# Designing an antibody Fv against a HicB family antitoxin

The target is a type II toxin-antitoxin system HicB family antitoxin from Legionellaceae.

Target sequence: MNPMKLTAVIEQDEFGFSAYIEQISGINTQGDDLNEVRDNLKEALSIIADIKGIHDYKITKEVIIDKSSSIHQTSRES

Starting Fv, numbered sequentially along each chain: VH: EVQLVESGGGLVQPGGSLRLSCAASGYIFLLHDMNWVRQAPGKGLEWVGRIRPSKGNTQYSGKFKGRFTISADTSKNTAYLQMNSLRAEDTAVYYCARGPQGHPGELDVWGQGTLVTVSS VL: DIQMTQSPSSLSASVGDRVTITCRSSQSLSKGGRNNYLEWYQQKPGKAPKLLIYKASILQSGVPSRFSGSGSGTDFTLTISSLQPEDFATYYCFQSKKEPATFGQGTKVEIK

A model of the two together, with the target as the first chain:
Amino acid sequence: MNPMKLTAVIEQDEFGFSAYIEQISGINTQGDDLNEVRDNLKEALSIIADIKGIHDYKITKEVIIDKSSSIHQTSRES
Amino acid sequence: EVQLVESGGGLVQPGGSLRLSCAASGYIFLLHDMNWVRQAPGKGLEWVGRIRPSKGNTQYSGKFKGRFTISADTSKNTAYLQMNSLRAEDTAVYYCARGPQGHPGELDVWGQGTLVTVSS
Amino acid sequence: DIQMTQSPSSLSASVGDRVTITCRSSQSLSKGGRNNYLEWYQQKPGKAPKLLIYKASILQSGVPSRFSGSGSGTDFTLTISSLQPEDFATYYCFQSKKEPATFGQGTKVEIK
């Protein structure tokens, strides 16, 4: 049985980084740099995956999007 | 809707102990930090500390070192403030407030507060 | 610890006035390039504080656009462009760059 393959989507603007998992809803994280947002995304993913009963998964792709003019993306709190 | 409800405040004598609770609902408890902030009557706001429920780690203002302990029960979506060796200057309204994981700020939801009175 | 000093301690103004409150930190609140870890909270009597602005200039969802924040480093400003009766409150700045996080002493805004 192959692990569920996940894509991390990281968005950068002038206030920092936000990230989500394309295939799993409810995961939205933020950070001041790439390492921080990656760490927060992994933690949020483990929590949401546990809640949703997803036990066999792997982030296999990372997409980084520069949205420097989009301030609304950093207001966070879904 | 997101709600935080504090409880456990009351009258306590100097040197006593009190445990405050902060019951959270309407959001995924493990994805946010919980902060405690207090306000003495007629005074300003003072950050007490925070807990990251997903990892259990805490941070405190040094003013409360060794006397106050923050904990969480993730099965009950509840954070706690254990206050020991209470002093008159600890008399305050105690608020819980949620923020993003790993950060002490951006406190977007607050409880109504619970009053702790330490009478001499 | 980072000390936060607000000015003025109190003010009175009329509805429609432009109100400016300043906050000065004892250390720079800048981190990660452009981020300044300074927040503004509004507190009405008998109520919990309400987040208005974070990262110095980002307006919290649901906060009226008459509120704005500016500044960087150690000097920050909250502006209310046209004061309304519901803006009677005490305003606090708050640094969240370094633990222990610290509030300013507050600025009481009274409506004439």

All structures and effects described here are computed, and none comes from a binding measurement.

## The heavy-chain loops and their light-chain neighbours

In trial 1, changing heavy glutamine 101 to methionine may render the binder more potent than the starting design, according to the prediction. The starting Fv has no reliable docked position, whereas Met101, in CDR-H3, rests against Glu43 on a target helix. Its flexible, nonpolar side chain plausibly suits the hydrocarbon stem of the glutamate. This variant becomes the current lead.

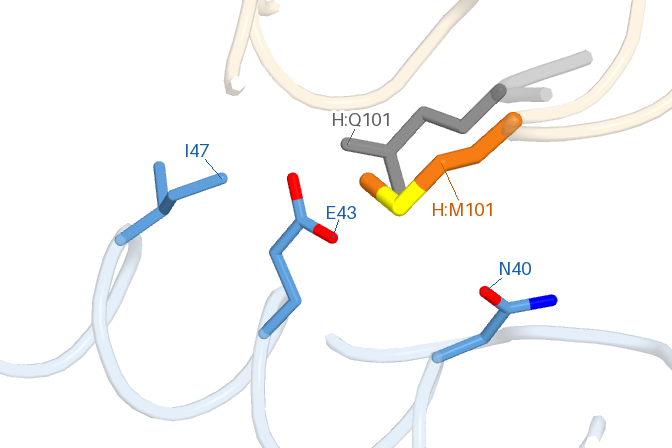
Heavy glutamine 101 to methionine beside target Asn40, Glu43 and Ile47, with the old side chain gray, the new one orange and target residues blue. Each close-up shows one of several predicted models, with close polar atoms joined by dashes; the discussion ignores those that don't recur across predictions.

Trial 2 combines heavy isoleucine 28 to leucine, heavy lysine 55 to glutamine and light isoleucine 58 to tyrosine. When these enter the current lead, predicted binding declines sharply. In the lead, heavy Ile28 touches target Ile51, heavy Lys55 forms a salt bridge with target Glu43, and light Ile58 lies against target Phe15. The variant cannot be placed with confidence, and the loss cannot be assigned to any one substitution.

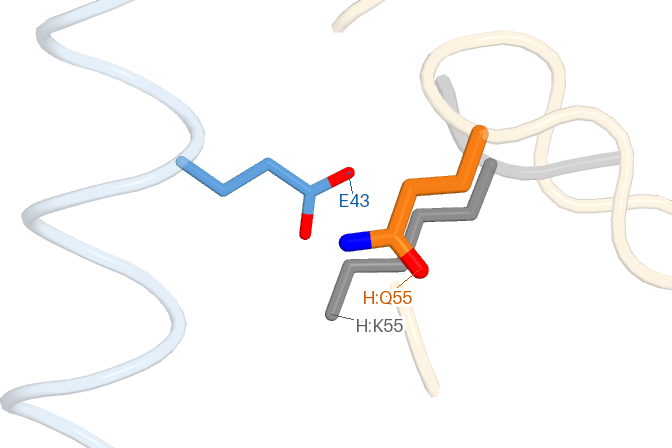
Heavy lysine 55 to glutamine beside target Glu43.

Trial 3 changes heavy proline 100 to phenylalanine and light asparagine 35 to lysine. Think of the pair as neutral for predicted binding. Phe100 presses on the target's strand residue Gln30, which proline only grazes. Lys35 trades a hydrogen bond to the target Phe15 backbone for a salt bridge with target Asp32. Gains and losses may cancel, and the lead is unchanged.

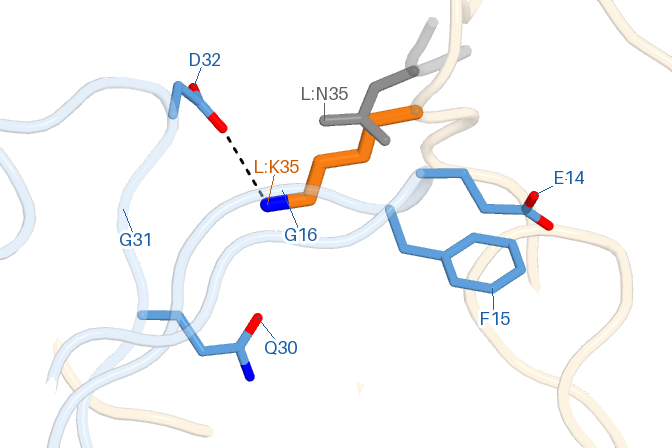
Light asparagine 35 to lysine among target residues including Phe15, Gln30 and Asp32.

Trial 4 changes heavy leucine 31 to tyrosine. In summary, the model predicts a large setback. Leu31, in CDR-H1, nestles against Ala44, Ile47 and Ile48, a nonpolar patch on the target's helical surface. With tyrosine, no dependable complex emerges, perhaps because a long, flat ring fits poorly where a compact, branched side chain sits.

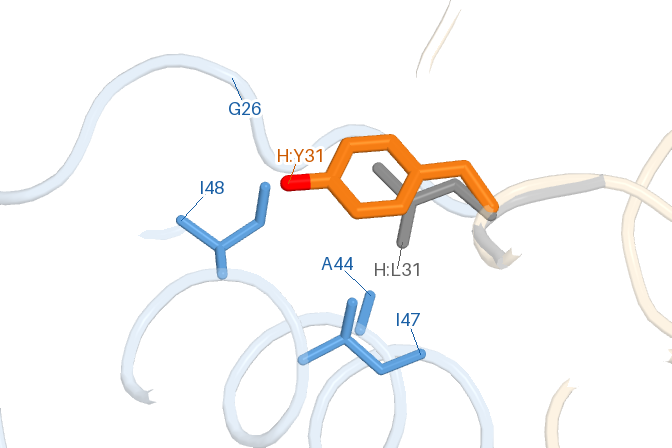
Heavy leucine 31 to tyrosine, laid onto the earlier design's pose, near target Ala44, Ile47 and Ile48.

In trial 5, heavy serine 54 to histidine with light arginine 34 to leucine may leave the binder about as potent as the current lead in the model. His54 keeps serine's hydrogen bond to target Glu43 and also reaches target Ile47. However, Leu34 only brushes target Glu14, which arginine lies against, and heavy Arg52 loses its hydrogen bond to target Asn40. Neither substitution is kept.

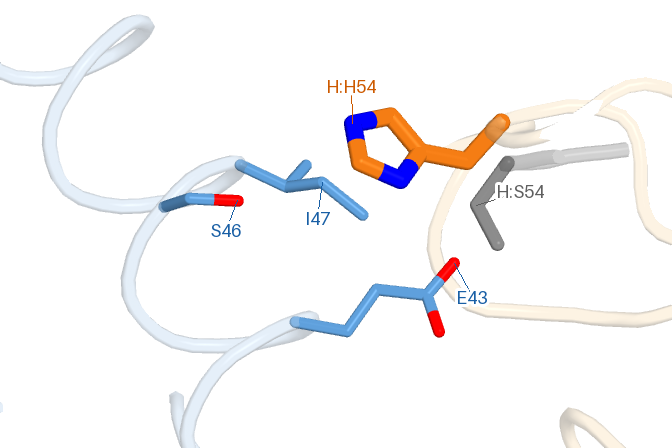
Heavy serine 54 to histidine beside target Glu43, Ser46 and Ile47.

Trial 6 changes heavy leucine 31 to tryptophan. When it is introduced, computed binding falls steeply. Leucine's fit against target Ala44, Ile47 and Ile48 gives way to an uncertain docking. Together with the tyrosine result, this suggests that the patch needs the right size and shape as well as a hydrophobic partner.

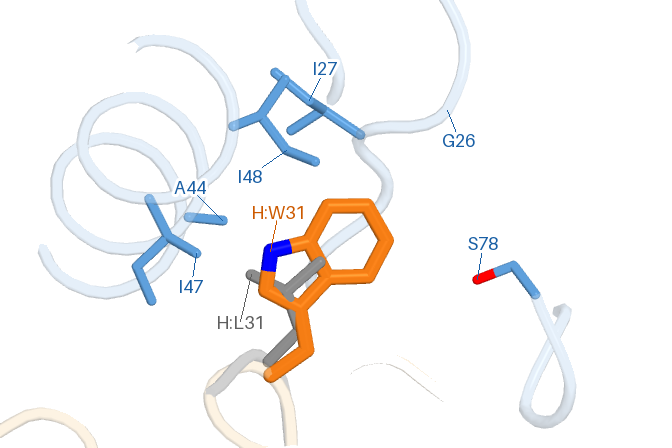
Heavy leucine 31 to tryptophan near target Ala44, Ile47 and Ile48.

## The target's acidic loops and helical face

Trial 7 changes light asparagine 35 to arginine. Think of it as a predicted upgrade to binding. Asn35, in CDR-L1, touches target Phe15 and hydrogen-bonds to its backbone. Arg35 lies across target Phe15 and Gly16 and bonds to the backbone of target Asp32, while neighbouring light Arg34 gains a salt bridge to target Glu14. The lysine in trial 3 brought no net gain, so arginine's reach and hydrogen bonding may matter more than charge alone, although that trial had a second substitution. Arg35 joins the current lead.

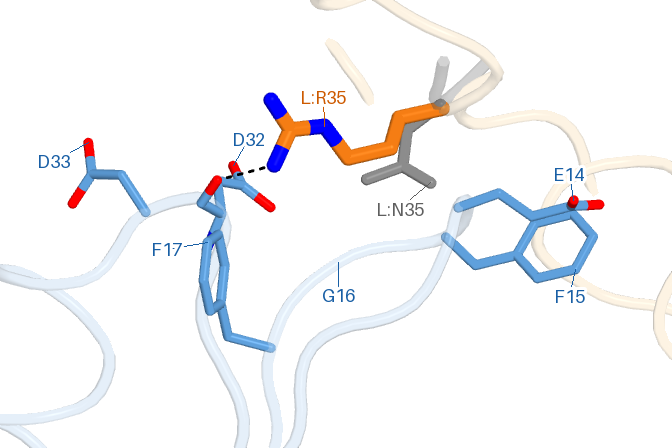
Light asparagine 35 to arginine among target residues including Glu14, Phe15, Gly16 and Asp32.

Trial 8 combines heavy serine 54 to glutamate, heavy glutamate 106 to glutamine and light serine 57 to methionine. The predicted verdict is a setback. Gln106 preserves the hydrogen bond to target Gln30, and Met57 makes fuller contact with target Phe15. Glu54 reaches target Ile47 but loses the hydrogen bond to target Glu43 that both serine and histidine make. Placing acid beside acid is a plausible cause, though it is not tested alone.

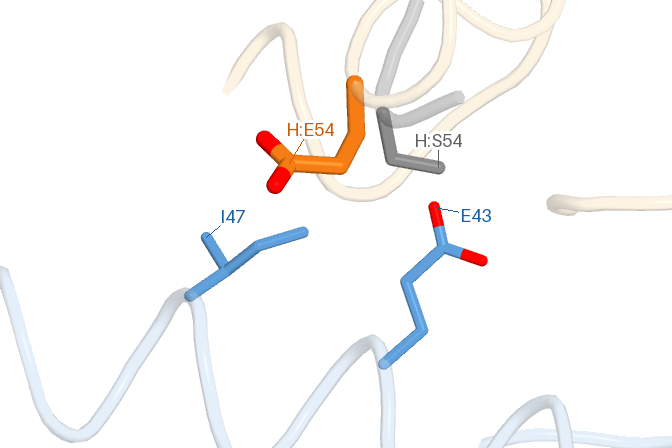
Heavy serine 54 to glutamate beside target Glu43 and Ile47.

In trial 9, light glycine 32 to lysine may render the binder no more or less potent than the current lead, as modelled. Glycine has no lasting contact, and lysine merely skims target Asp32. Elsewhere, light Arg34 loses its salt bridge to target Glu14 and heavy Glu106 its hydrogen bond to target Gln30, so the contacts do not explain the even result. Glycine stays.

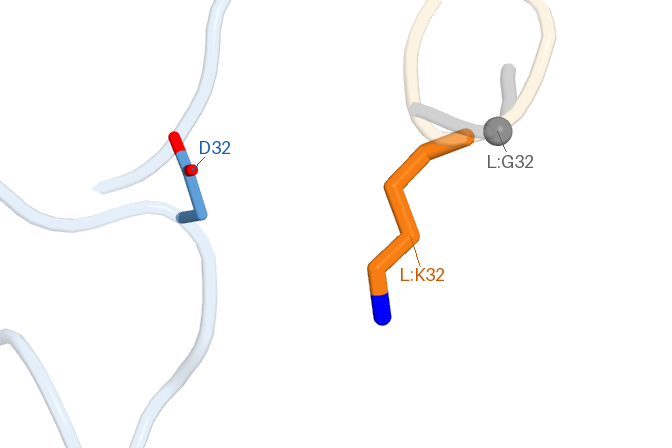
Light glycine 32 to lysine beside target Asp32.

Trial 10 combines heavy glycine 102 to aspartate, light arginine 34 to isoleucine and light tyrosine 37 to lysine. With these in place, predicted binding improves greatly. Lys37 replaces tyrosine's hydrogen bond and packing at target Asp32 with a salt bridge, a natural match for an acidic loop. Ile34 gives up the salt bridge to target Glu14 but spreads over target Phe15, Gly16, Phe17 and Asp32.

Where glycine scarcely meets target Glu36, Asp102 hydrogen-bonds to target Asn40, despite bringing its charge close to that glutamate. Heavy Arg52 and Lys55 lose their salt bridges to target Glu43. The credit cannot be divided here, and all three substitutions enter the current lead.

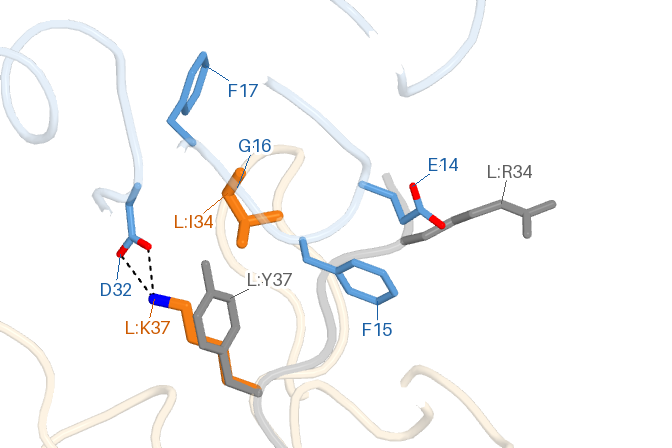
Light arginine 34 to isoleucine and tyrosine 37 to lysine near target Glu14, Phe15 and Asp32, with the old binder laid onto the new pose.

Trial 11 changes light isoleucine 34 to arginine and light arginine 35 to asparagine, restoring both starting residues. Think of this as an upgrade in expected binding. Arg34 exchanges isoleucine's broad packing for a salt bridge and a backbone hydrogen bond with target Glu14, while still touching target Phe15. Asn35 keeps its position's backbone bond to Glu14, rests on Phe15 and hydrogen-bonds to target Asp32. Heavy Asp102 loses its bond to target Asn40.

Both reversions are carried forward. The new lead differs from that of trial 1 only by heavy Asp102 and light Lys37, so that pair accounts for the gain between them. The advantage of Arg35 may depend on its neighbours.

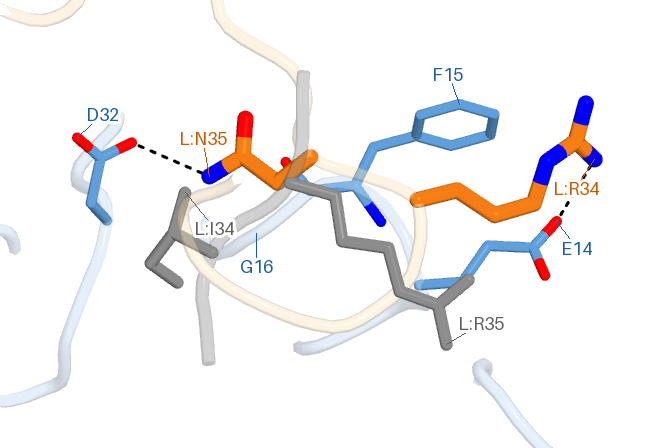
Light isoleucine 34 to arginine and arginine 35 to asparagine near target Glu14, Phe15 and Asp32, with the old binder laid onto the new pose.

## CDR-H2 and the surrounding loops

Trial 12 changes heavy arginine 52 to methionine. In summary, it is a neutral change in the prediction. Arginine hydrogen-bonds to target Asn40, whereas methionine makes only glancing contact with target Glu43. That bond appears dispensable, but removing it gains nothing, so Arg52 remains.

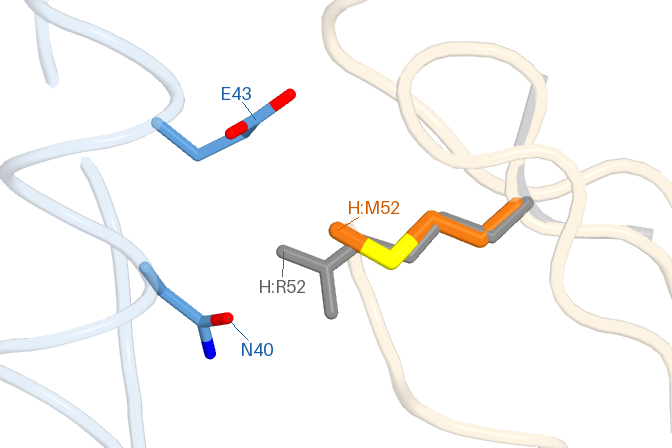
Heavy arginine 52 to methionine beside target Asn40 and Glu43.

In trial 13, heavy arginine 52 to histidine, light glycine 32 to asparagine and light arginine 34 to isoleucine may together render the binder less potent in the model. His52 bonds to target Glu43 in place of Asn40, and Asn32 only grazes target Asp32. Ile34 touches target Glu14 without arginine's salt bridge or backbone bond, and without the broad packing seen in trial 10. Light Asn35 and Lys55 also lose their bonds to the backbone of this target loop. A loosened hold on the loop may explain the decline.

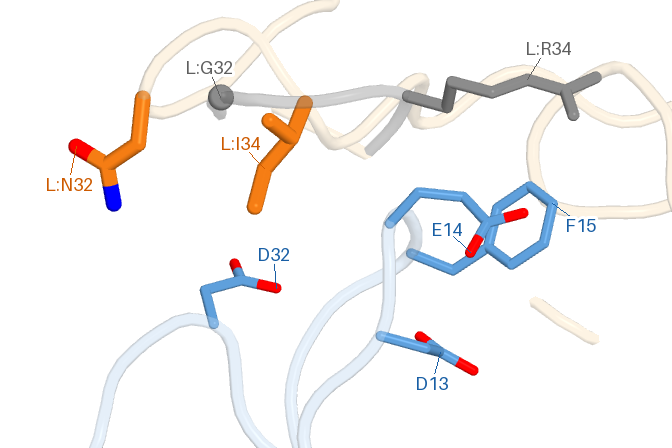
Light arginine 34 to isoleucine and glycine 32 to asparagine near target Glu14, Phe15 and Asp32.

Trial 14 combines heavy isoleucine 28 to glutamine, heavy leucine 31 to threonine and heavy serine 54 to isoleucine. When these enter the current lead, predicted binding drops heavily, and the model finds no convincing placement. Polar side chains replace those covering target Ala44, Ile47, Ile48 and Ile51, while Ile54 lacks serine's hydroxyl for bonding to target Glu43. Any of these mismatches could contribute.

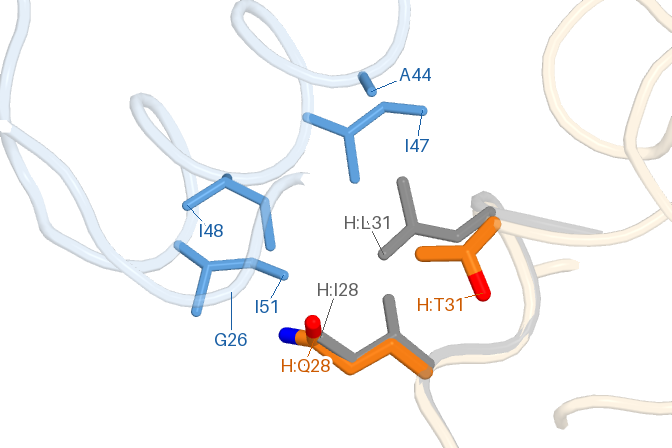
Heavy leucine 31 to threonine and isoleucine 28 to glutamine, laid onto the earlier design's pose, near target Ala44, Ile47, Ile48 and Ile51.

Trial 15 changes heavy arginine 52 to histidine alone. Think of it as neutral for computed binding. Histidine again swaps the hydrogen bond to target Asn40 for one to target Glu43, and heavy Lys55 regains its salt bridge there. The lead is unchanged, and the result suggests that the decline in trial 13 involves the light-chain substitutions.

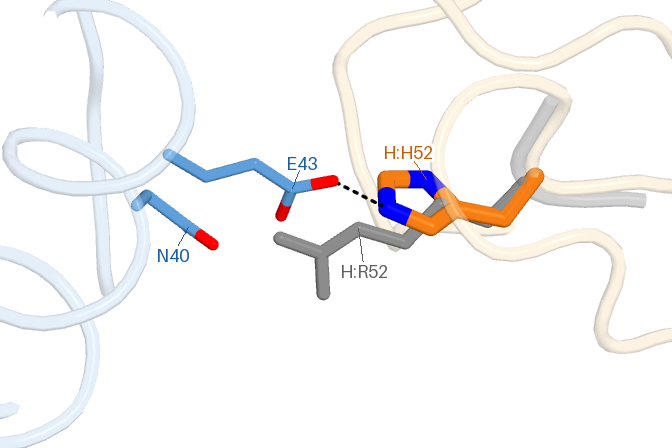
Heavy arginine 52 to histidine beside target Asn40 and Glu43.

## What the target asks of a binder

The best design is the lead from trial 11, carrying heavy Met101, heavy Asp102 and light Lys37. It has a confidently modelled interface and is predicted to bind far better than the starting Fv.

Final Fv: VH: EVQLVESGGGLVQPGGSLRLSCAASGYIFLLHDMNWVRQAPGKGLEWVGRIRPSKGNTQYSGKFKGRFTISADTSKNTAYLQMNSLRAEDTAVYYCARGPMDHPGELDVWGQGTLVTVSS VL: DIQMTQSPSSLSASVGDRVTITCRSSQSLSKGGRNNKLEWYQQKPGKAPKLLIYKASILQSGVPSRFSGSGSGTDFTLTISSLQPEDFATYYCFQSKKEPATFGQGTKVEIK

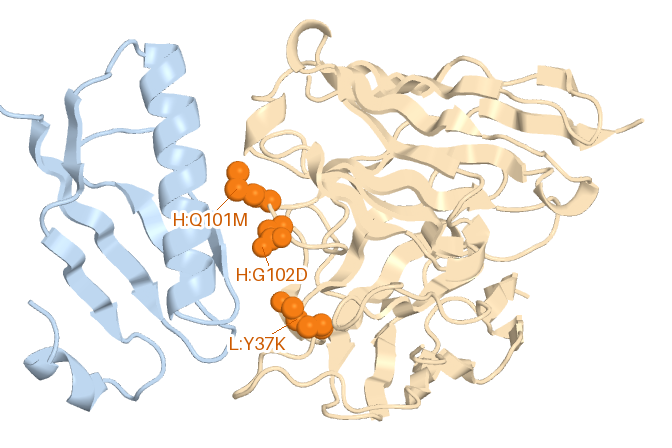
The whole final complex, with the target pale blue, the binder pale orange and side chains that differ from the start shown as orange spheres.

On the target's helical surface, the predictions favor aliphatic side chains over Ala44, Ile47, Ile48 and Ile51, supplied by heavy Ile28, Leu30 and Leu31. Beside them, they favor heavy Met101 against target Asn40 and Glu43, and a hydrogen-bond donor at heavy 54. Heavy 52 tolerates arginine, methionine or histidine. Heavy Pro100 and Glu106 meet target Gln30, while heavy Asp102 is supported only in partnership with light Lys37.

At the acidic loops, the predictions favor well-placed positive charge: light Arg34 for target Glu14 and light Lys37 for target Asp32. Light Asn35 adds hydrogen bonds and joins light Lys55 and Ile58 around target Phe15. A lysine at the peripheral light position 32 adds nothing.

The clearest thing to avoid is a large aromatic residue at heavy 31. With less certainty, because these substitutions come in groups, the predictions also disfavor polar residues over the hydrophobic patch, an acid facing target Glu43, and changes that loosen the hold on the backbone of target Glu14 and Phe15.